The target is the alpha subunit of a bacterial proteasome, a barrel-shaped complex that degrades proteins. The site is mostly helical and mixes exposed aromatic and aliphatic side chains with charged ones.

Target sequence: MGQQGDFIQVLRERGYAVDDLRPLLNGNGLSGNTSHTEVTTGTTVFAMKFRDGVLVAGDRRATAGNVVMYDRTDKVLELDRFSVLAIAGVPATAFEMARILEHSFKYYRRSQLQDLSFEGKLRALATLLKNNAPAALAGTGTVAPIFAGYDQLEGCGKIFFYDILGAEFEAVEYAASGSGSPTIRGILFYMNRWGSGPVAGLDEEEALTFVLRLMTSAAEFDSATGGVDAHAQLYPIVKRISAEGVKTISAERLKTLFSDKVLNHV

The starting design is a 75-residue helical minibinder: GYLTPDQAALAFLQLLARYAPGLSDDEIFELVDEVHAASRGVKLTKAEFVQKFGDLAAEAVEASIRELRRRHHHH

Here is the predicted structure of the unmutated complex.
Amino acid sequence: MGQQGDFIQVLRERGYAVDDLRPLLNGNGLSGNTSHTEVTTGTTVFAMKFRDGVLVAGDRRATAGNVVMYDRTDKVLELDRFSVLAIAGVPATAFEMARILEHSFKYYRRSQLQDLSFEGKLRALATLLKNNAPAALAGTGTVAPIFAGYDQLEGCGKIFFYDILGAEFEAVEYAASGSGSPTIRGILFYMNRWGSGPVAGLDEEEALTFVLRLMTSAAEFDSATGGVDAHAQLYPIVKRISAEGVKTISAERLKTLFSDKVLNHV
Amino acid sequence: GYLTPDQAALAFLQLLARYAPGLSDDEIFELVDEVHAASRGVKLTKAEFVQKFGDLAAEAVEASIRELRRRHHHH
């Protein structure tokens, strides 16, 4: 119910069809047959530190039960120049949260002529998740996001993940969420403990190659994770967060790395 | 308790971001500025906030719906 519920009731009492707005809010997740009440069950998103900051990646697949509903979903959303939200859970709820945060950060900058602090951004996300707790506990609006950003005061990338009730946990080196996350976490744990060196020390090309290998591995063991499909030109969404801000890694660069370093590596 | 002007503006911003996606950023921010200005020097409970700004919210949502329908119809 809460504060937002009070306004919804006022709008409905005045004859406005507020429920009609949801299909138009997210073209990526709403094209095709996502009009049913089924919750999208599969996804793989993760964030990992590398030498210059953080890479955040997400697969493109949206499912309803065991049916692929859409293969071009963007699960890695830029909130502002230095912050990214990787979403897992109910897509409509997650995209709504991202939009609210994006507008809140932009308005703060407009009105205060300075960016909201890194801690302020974390509090905003935690508050939205706490307000969503009743829906999450009922199983109808579960969201388990990863927040990744560049902390300009400390000069480093940071990764946080949240439970469905808004509890905040800093991830020192990486976090993963969604149905493919156990594979991602297992490989990252192994590499950081017994691999050739910490993943956080990789340069950008090495880190991007590893991201592609991680996503390929997750797709091997999780049917709800969309893998690379070079024939369909389908690659994960990958964003880099650094001192230069958020940048989306082009599909062309991902294609070249995948072909040269993932398919051709034995 | 009572909402400060900053809290009232933020609550209205979140409402519009959620329920008025057809409005541009500038349209949203101008409405939020209006709420901020109207809240200065006034102690508003949540109920008083909803009473005071309910019509403005409804008009914004209606304008948003018309704009989304216009875009959908014309494309």

All structures and outcomes here are computed, and none comes from a binding experiment. Each variant makes substitutions in the binder and is compared with the parent sequence, the best design so far.

## Variant 1: positions 33 and 55

Changing Asp33 to Asn in helix 2 and Asp55 to Glu in helix 3 gives a design predicted to bind more weakly. Glu55 preserves the salt bridge to target Arg14. Asn33 still hydrogen-bonds to target Tyr107 but, being neutral, loses the salt bridge to target Arg110. That loss is the likelier cause, though the pair is not separated.

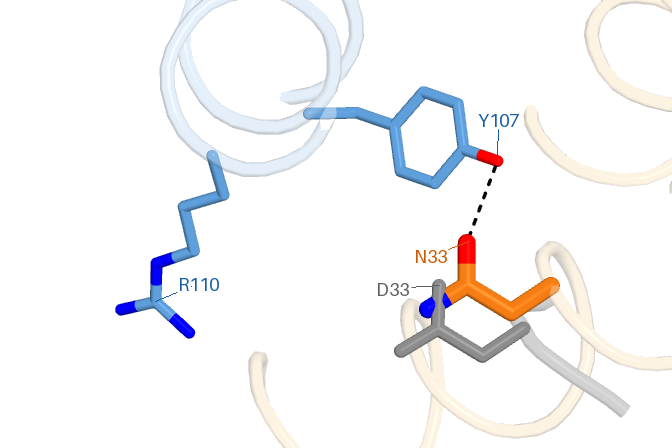
Asp33 to Asn beside target Tyr107 and Arg110, with the old side chain gray, the new one orange and target residues blue. In every panel, a dashed line is a polar contact in that particular model; the description keeps to bonds found in a majority of the models.

## Variant 2: positions 13 and 14

With Leu13 to Phe and Gln14 to Asn, both in helix 1, the design is far less likely to bind, by the model. Leu13 rests against target His103, Ser104 and Tyr107, and Gln14 against target Ile100. The variant cannot be placed reliably, so its contacts are unknown. The larger ring may crowd the interface, or the shorter Asn may fall short of its partner.

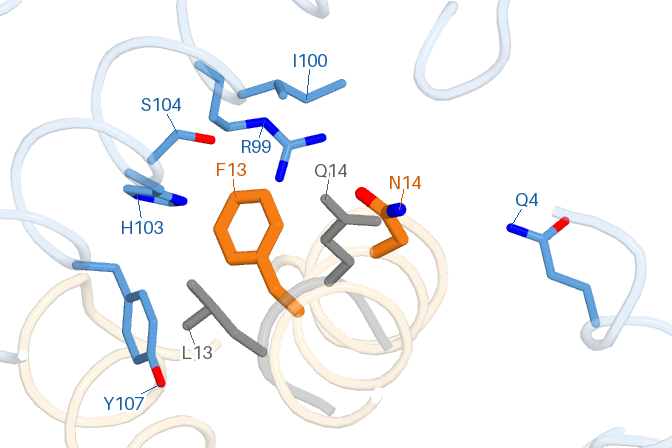
Leu13 to Phe and Gln14 to Asn near target Ile100, His103, Ser104 and Tyr107.

## Variant 3: position 18

Arg18 to Met, in helix 1, leaves predicted binding about the same. Arg18 hydrogen-bonds to target Gln4 and forms a salt bridge with target Glu96, but lies near the like charge of target Arg22. Met keeps only the contact with target Ile100, while binder Tyr19 gains one with target Leu25. Less repulsion and the new packing may offset the lost polar bonds.

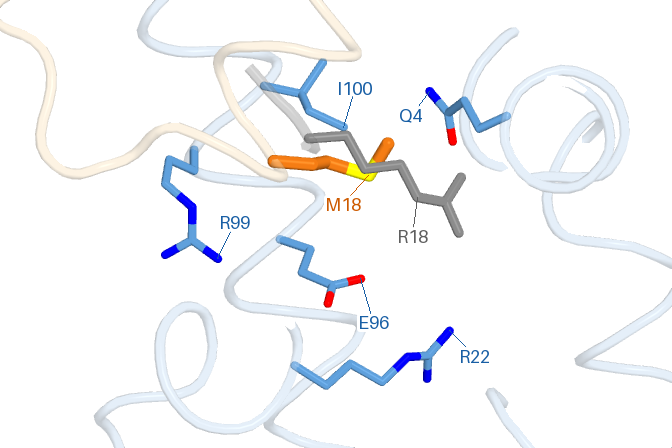
Arg18 to Met among target Gln4, Arg22, Glu96 and Ile100.

## Variant 4: positions 13 and 17

Leu13 to Phe together with Ala17 to Leu makes predicted binding much weaker. Ala17, also in helix 1, sits against target Ile100 and His103, and its backbone hydrogen-bonds to target Arg99. Again the model finds no dependable placement. Phe13 is the common suspect in variants 2 and 4, but neither tests it alone.

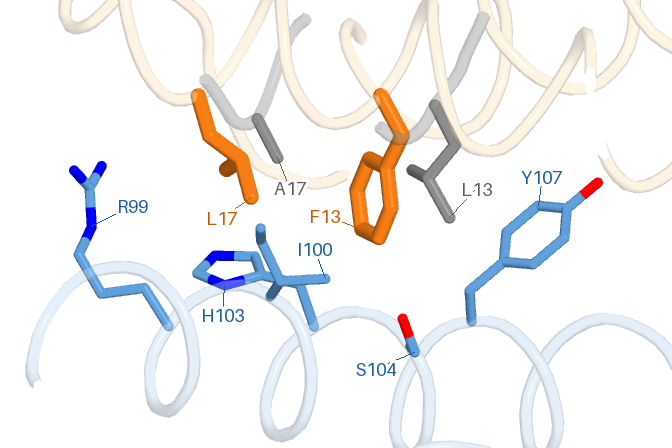
Leu13 to Phe and Ala17 to Leu facing target Arg99, Ile100, His103 and Tyr107.

## Variant 5: positions 62 and 68

Shortening two helix 3 residues, Glu62 to Asp and Leu68 to Val, has little effect on predicted binding. Asp62 still touches target Tyr16 but no longer hydrogen-bonds to it, and Val68 keeps the contact with target Leu24. A new salt bridge between binder Arg69 and target Asp20 may compensate.

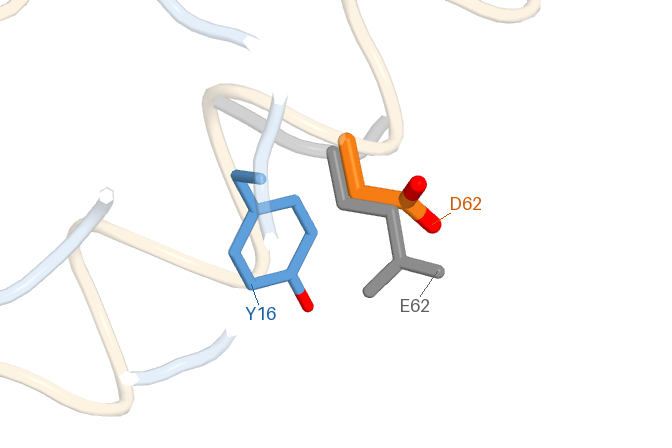
Glu62 to Asp beside target Tyr16.

## Variant 6: position 18

With Arg18 to Tyr, the design is predicted to bind more weakly. Its position on the target is uncertain, so no new contacts can be trusted. Met is also uncharged and is tolerated, so the rigid ring seems a likelier problem than the lost salt bridge to target Glu96.

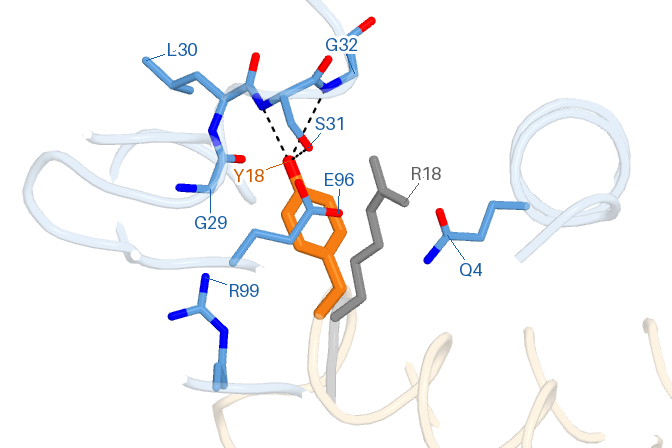
Arg18 to Tyr with target Gln4, Glu96 and Arg99.

## Variant 7: position 17

Ala17 to Val yields a design predicted to bind much more tightly. Val keeps the contacts with target Ile100 and His103 and now nestles against target Arg99, in place of the backbone hydrogen bond. Its two extra methyl groups plausibly fill space that Ala leaves empty. Leu here came paired with Phe13, so the size limit is unknown. Val17 is carried forward into the parent sequence.

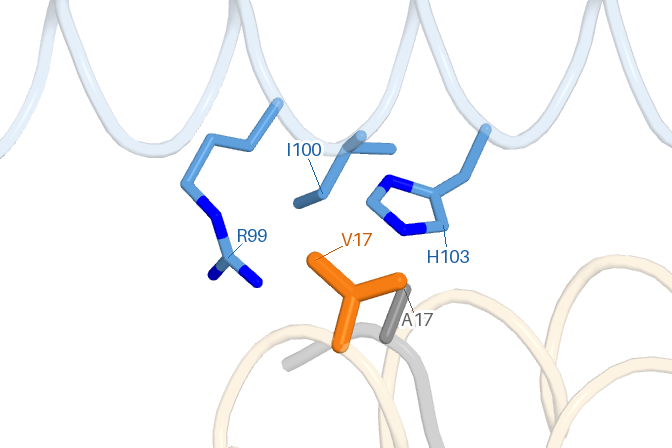
Ala17 to Val among target Arg99, Ile100 and His103.

## Variant 8: positions 18 and 55

Predicted binding is essentially unchanged by Arg18 to Ile and Asp55 to His. Ile18 trades the salt bridge to target Glu96 for packing against that residue and target Ile100. His55 only grazes target Arg14. Two salt bridges disappear without a clear cost, suggesting that neither is essential.

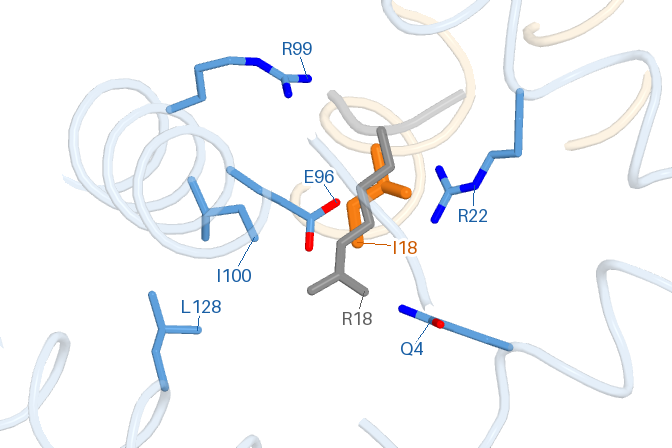
Arg18 to Ile near target Arg22, Glu96 and Ile100.

## Variant 9: position 33

After Asp33 to Leu, the design is far less likely to bind, by the model. Asp33 hydrogen-bonds to target Tyr107 and pairs with target Arg110. Leu can do neither, and the variant has no trustworthy bound arrangement. Together with the Asn variant, this suggests that the negative charge matters here.

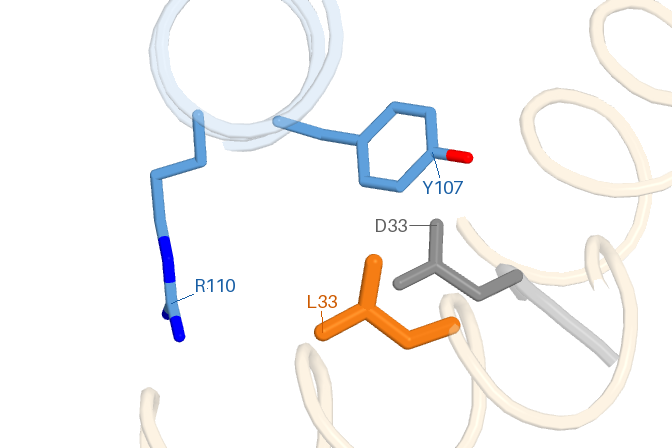
Asp33 to Leu beside target Tyr107 and Arg110.

## Variant 10: position 18

Arg18 to Ile on its own is predicted to bind about as well as the parent sequence. As before, Ile lies against target Glu96 and Ile100, and nonpolar contact apparently makes up for the salt bridge. Comparison with variant 8 implies that His55 is roughly neutral too.

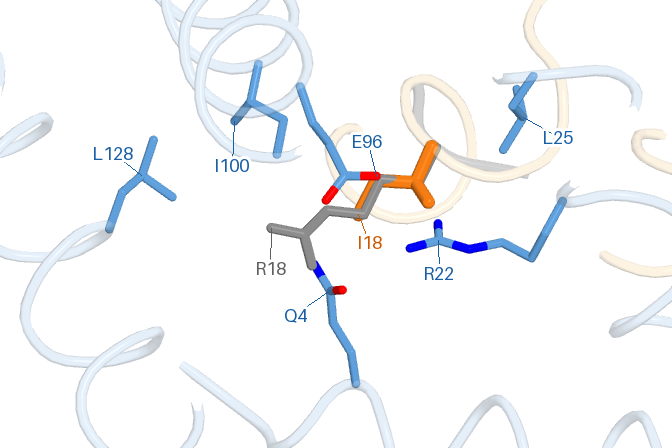
Arg18 to Ile with target Leu25, Glu96 and Ile100.

## Variant 11: positions 15 and 61

Leu15 to Ile in helix 1 and Val61 to Ile in helix 3 leave predicted binding much as it was. Ile15 still meets target Phe7, though binder Phe49 and Phe53 lose touch with that ring. Ile61 only brushes target Leu11, which Val61 contacts more fully. The contacts do not explain why these losses cost so little.

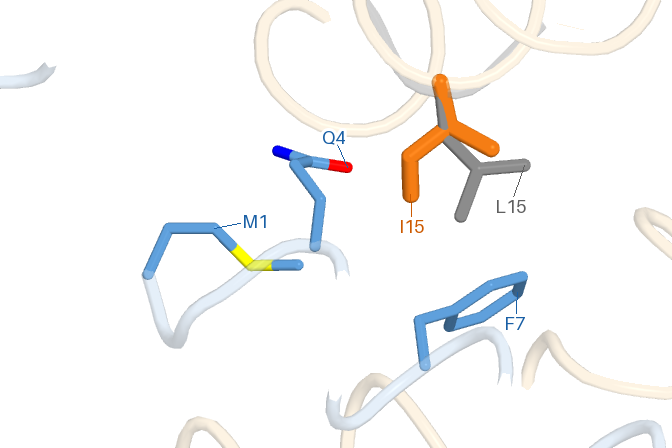
Leu15 to Ile near target Met1, Gln4 and Phe7.

## Variant 12: positions 18 and 55

Arg18 to Ala combined with Asp55 to Trp makes predicted binding weaker. Ala18 hardly reaches target Glu96, and Trp55 finds no lasting partner. The binder shifts, and its Asp33, Val50 and Phe53 lose packing with target Tyr107, Asp6 and Phe7, respectively. Unlike variant 8, this one gives up both salt bridges with no packing in return, which may explain the difference.

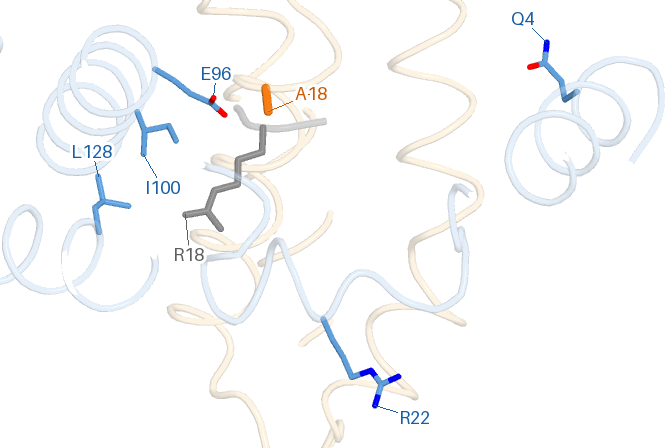
Arg18 to Ala near target Glu96 and Ile100.

## Variant 13: positions 29 and 36

With Phe29 to Asp and His36 to Ala, both in helix 2, the design is predicted to bind more tightly. Phe29 lies across target His103, Lys106, Tyr107 and Arg110. Asp29 instead hydrogen-bonds to target His103 and forms salt bridges with target Lys106 and Arg110, a good chemical match for this basic patch.

Ala36 settles against target Tyr107, which His36 only skims, and binder Asp6 and Ala9 also reach that ring. In exchange, binder Val17 loses its contact with target His103, binder Asp25 its bridge to target Lys106, and binder Asp33 its hydrogen bond to target Tyr107. Either substitution could drive the gain, and both join the parent sequence.

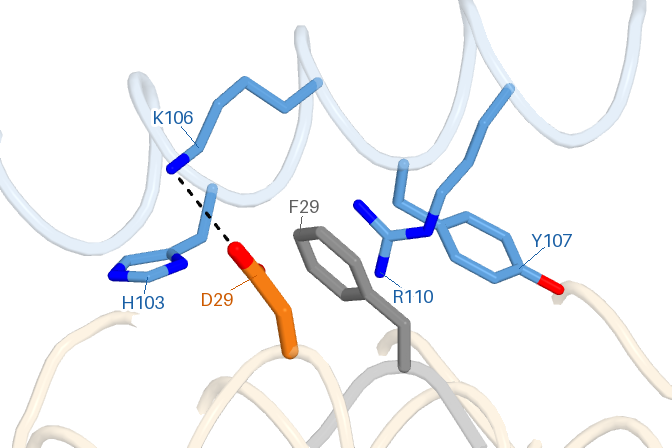
Phe29 to Asp among target His103, Lys106, Tyr107 and Arg110.

## Variant 14: positions 23 and 54

Predicted binding is much weaker with Leu23 to Gln, in the loop after helix 1, and Gly54 to Glu, in helix 3. Gln23 retains the backbone hydrogen bond to target Arg99. Glu54 adds a salt bridge to target Arg14 and touches target Tyr16, where Gly makes little contact. However, the binder moves, pulling its Leu15 off target Phe7 and its Val17 off target Glu96. There may be no room for a side chain at 54, or Leu23 may support the binder's fold.

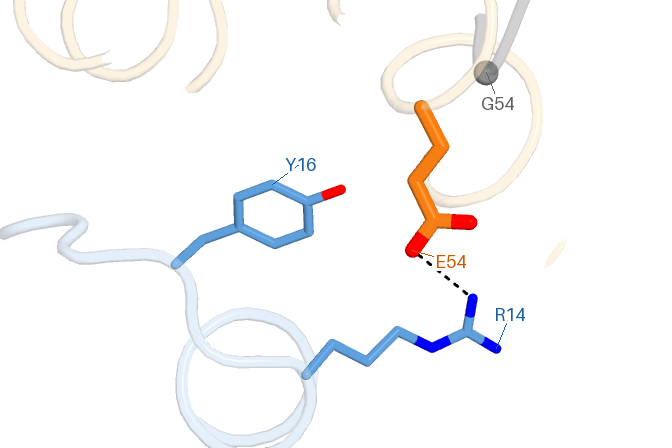
Gly54 to Glu beside target Arg14 and Tyr16, with the old binder laid onto the new pose.

## Variant 15: positions 23 and 25

Leu23 to Trp and Asp25 to Lys produce a design far less likely to bind, by the model. Asp25, in helix 2, pairs with target Arg99 and hydrogen-bonds to target His103. The variant cannot be docked with confidence. Lys would bring positive charge to a basic surface, a plausible cause, but this design and variant 14 both also lose Leu23.

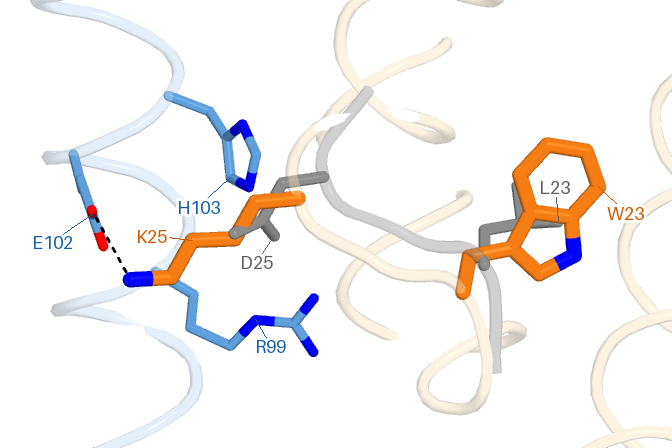
Leu23 to Trp and Asp25 to Lys near target Arg99, Glu102 and His103.

## Variant 16: positions 6 and 14

Asp6 to Phe and Gln14 to Ile, both in helix 1, give weaker predicted binding. Phe6 touches target Tyr107 and Tyr108 but forfeits the hydrogen bonds from Asp6 to target Tyr107 and Gln112. Ile14 keeps target Ile100 and adds target Gln4. Binder Tyr19 gains target Leu21, while binder Leu10 loses target Tyr107. The added packing seems not to repay these losses.

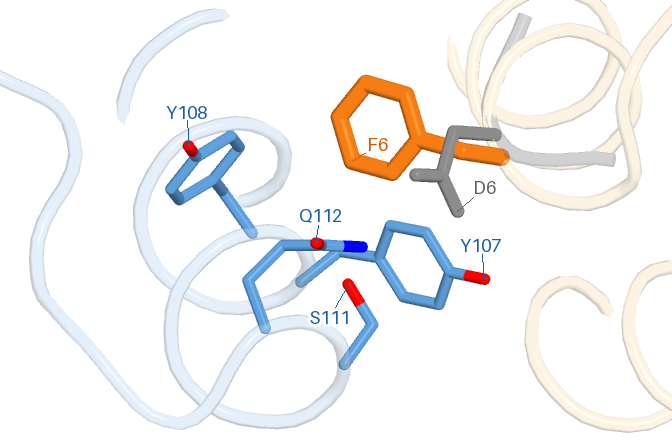
Asp6 to Phe with target Tyr107, Tyr108 and Gln112.

## What this target wants

The best design is variant 13, carrying Val17, Asp29 and Ala36. It is predicted to bind much more tightly than the starting design, with a confidently modelled interface.

Its sequence is: GYLTPDQAALAFLQLLVRYAPGLSDDEIDELVDEVAAASRGVKLTKAEFVQKFGDLAAEAVEASIRELRRRHHHH

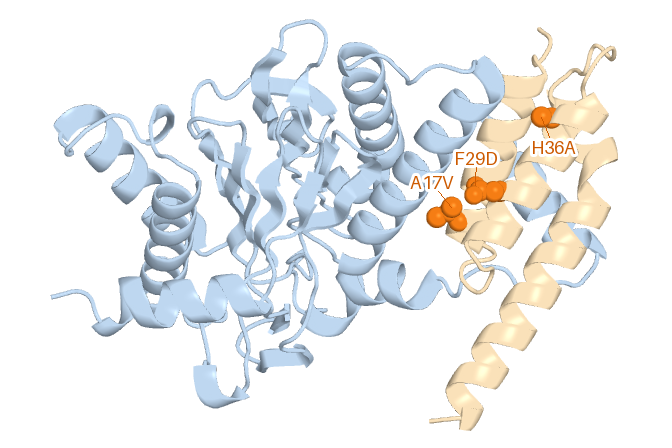
The whole complex, with the target pale blue, the binder pale orange and side chains that differ from the start as orange spheres.

The predictions favor a compact hydrophobic side chain at binder position 17, against target Glu96, Arg99 and Ile100. Val there is the only substitution that improves the design on its own. They also favor acidic residues at binder positions 25, 29 and 33, facing target Arg99, Lys106 and Arg110, although only position 33 is tested alone.

Around target Tyr107, the favored design has a small Ala36 and a hydrogen-bonding Asp6. Binder Leu13 sits against target His103 and Ser104, while binder Phe12, Leu15, Phe49, Val50 and Phe53 cover target Phe7. Binder position 18 accepts Arg, Met or Ile, and position 55 accepts Asp or His.

The predictions argue against Leu at binder position 33 and Tyr at 18. With less certainty, because the substitutions come in pairs, they also discourage Asn33, Phe13, Phe6, Lys25, Glu54, Ala18 with Trp55, and replacing Leu23.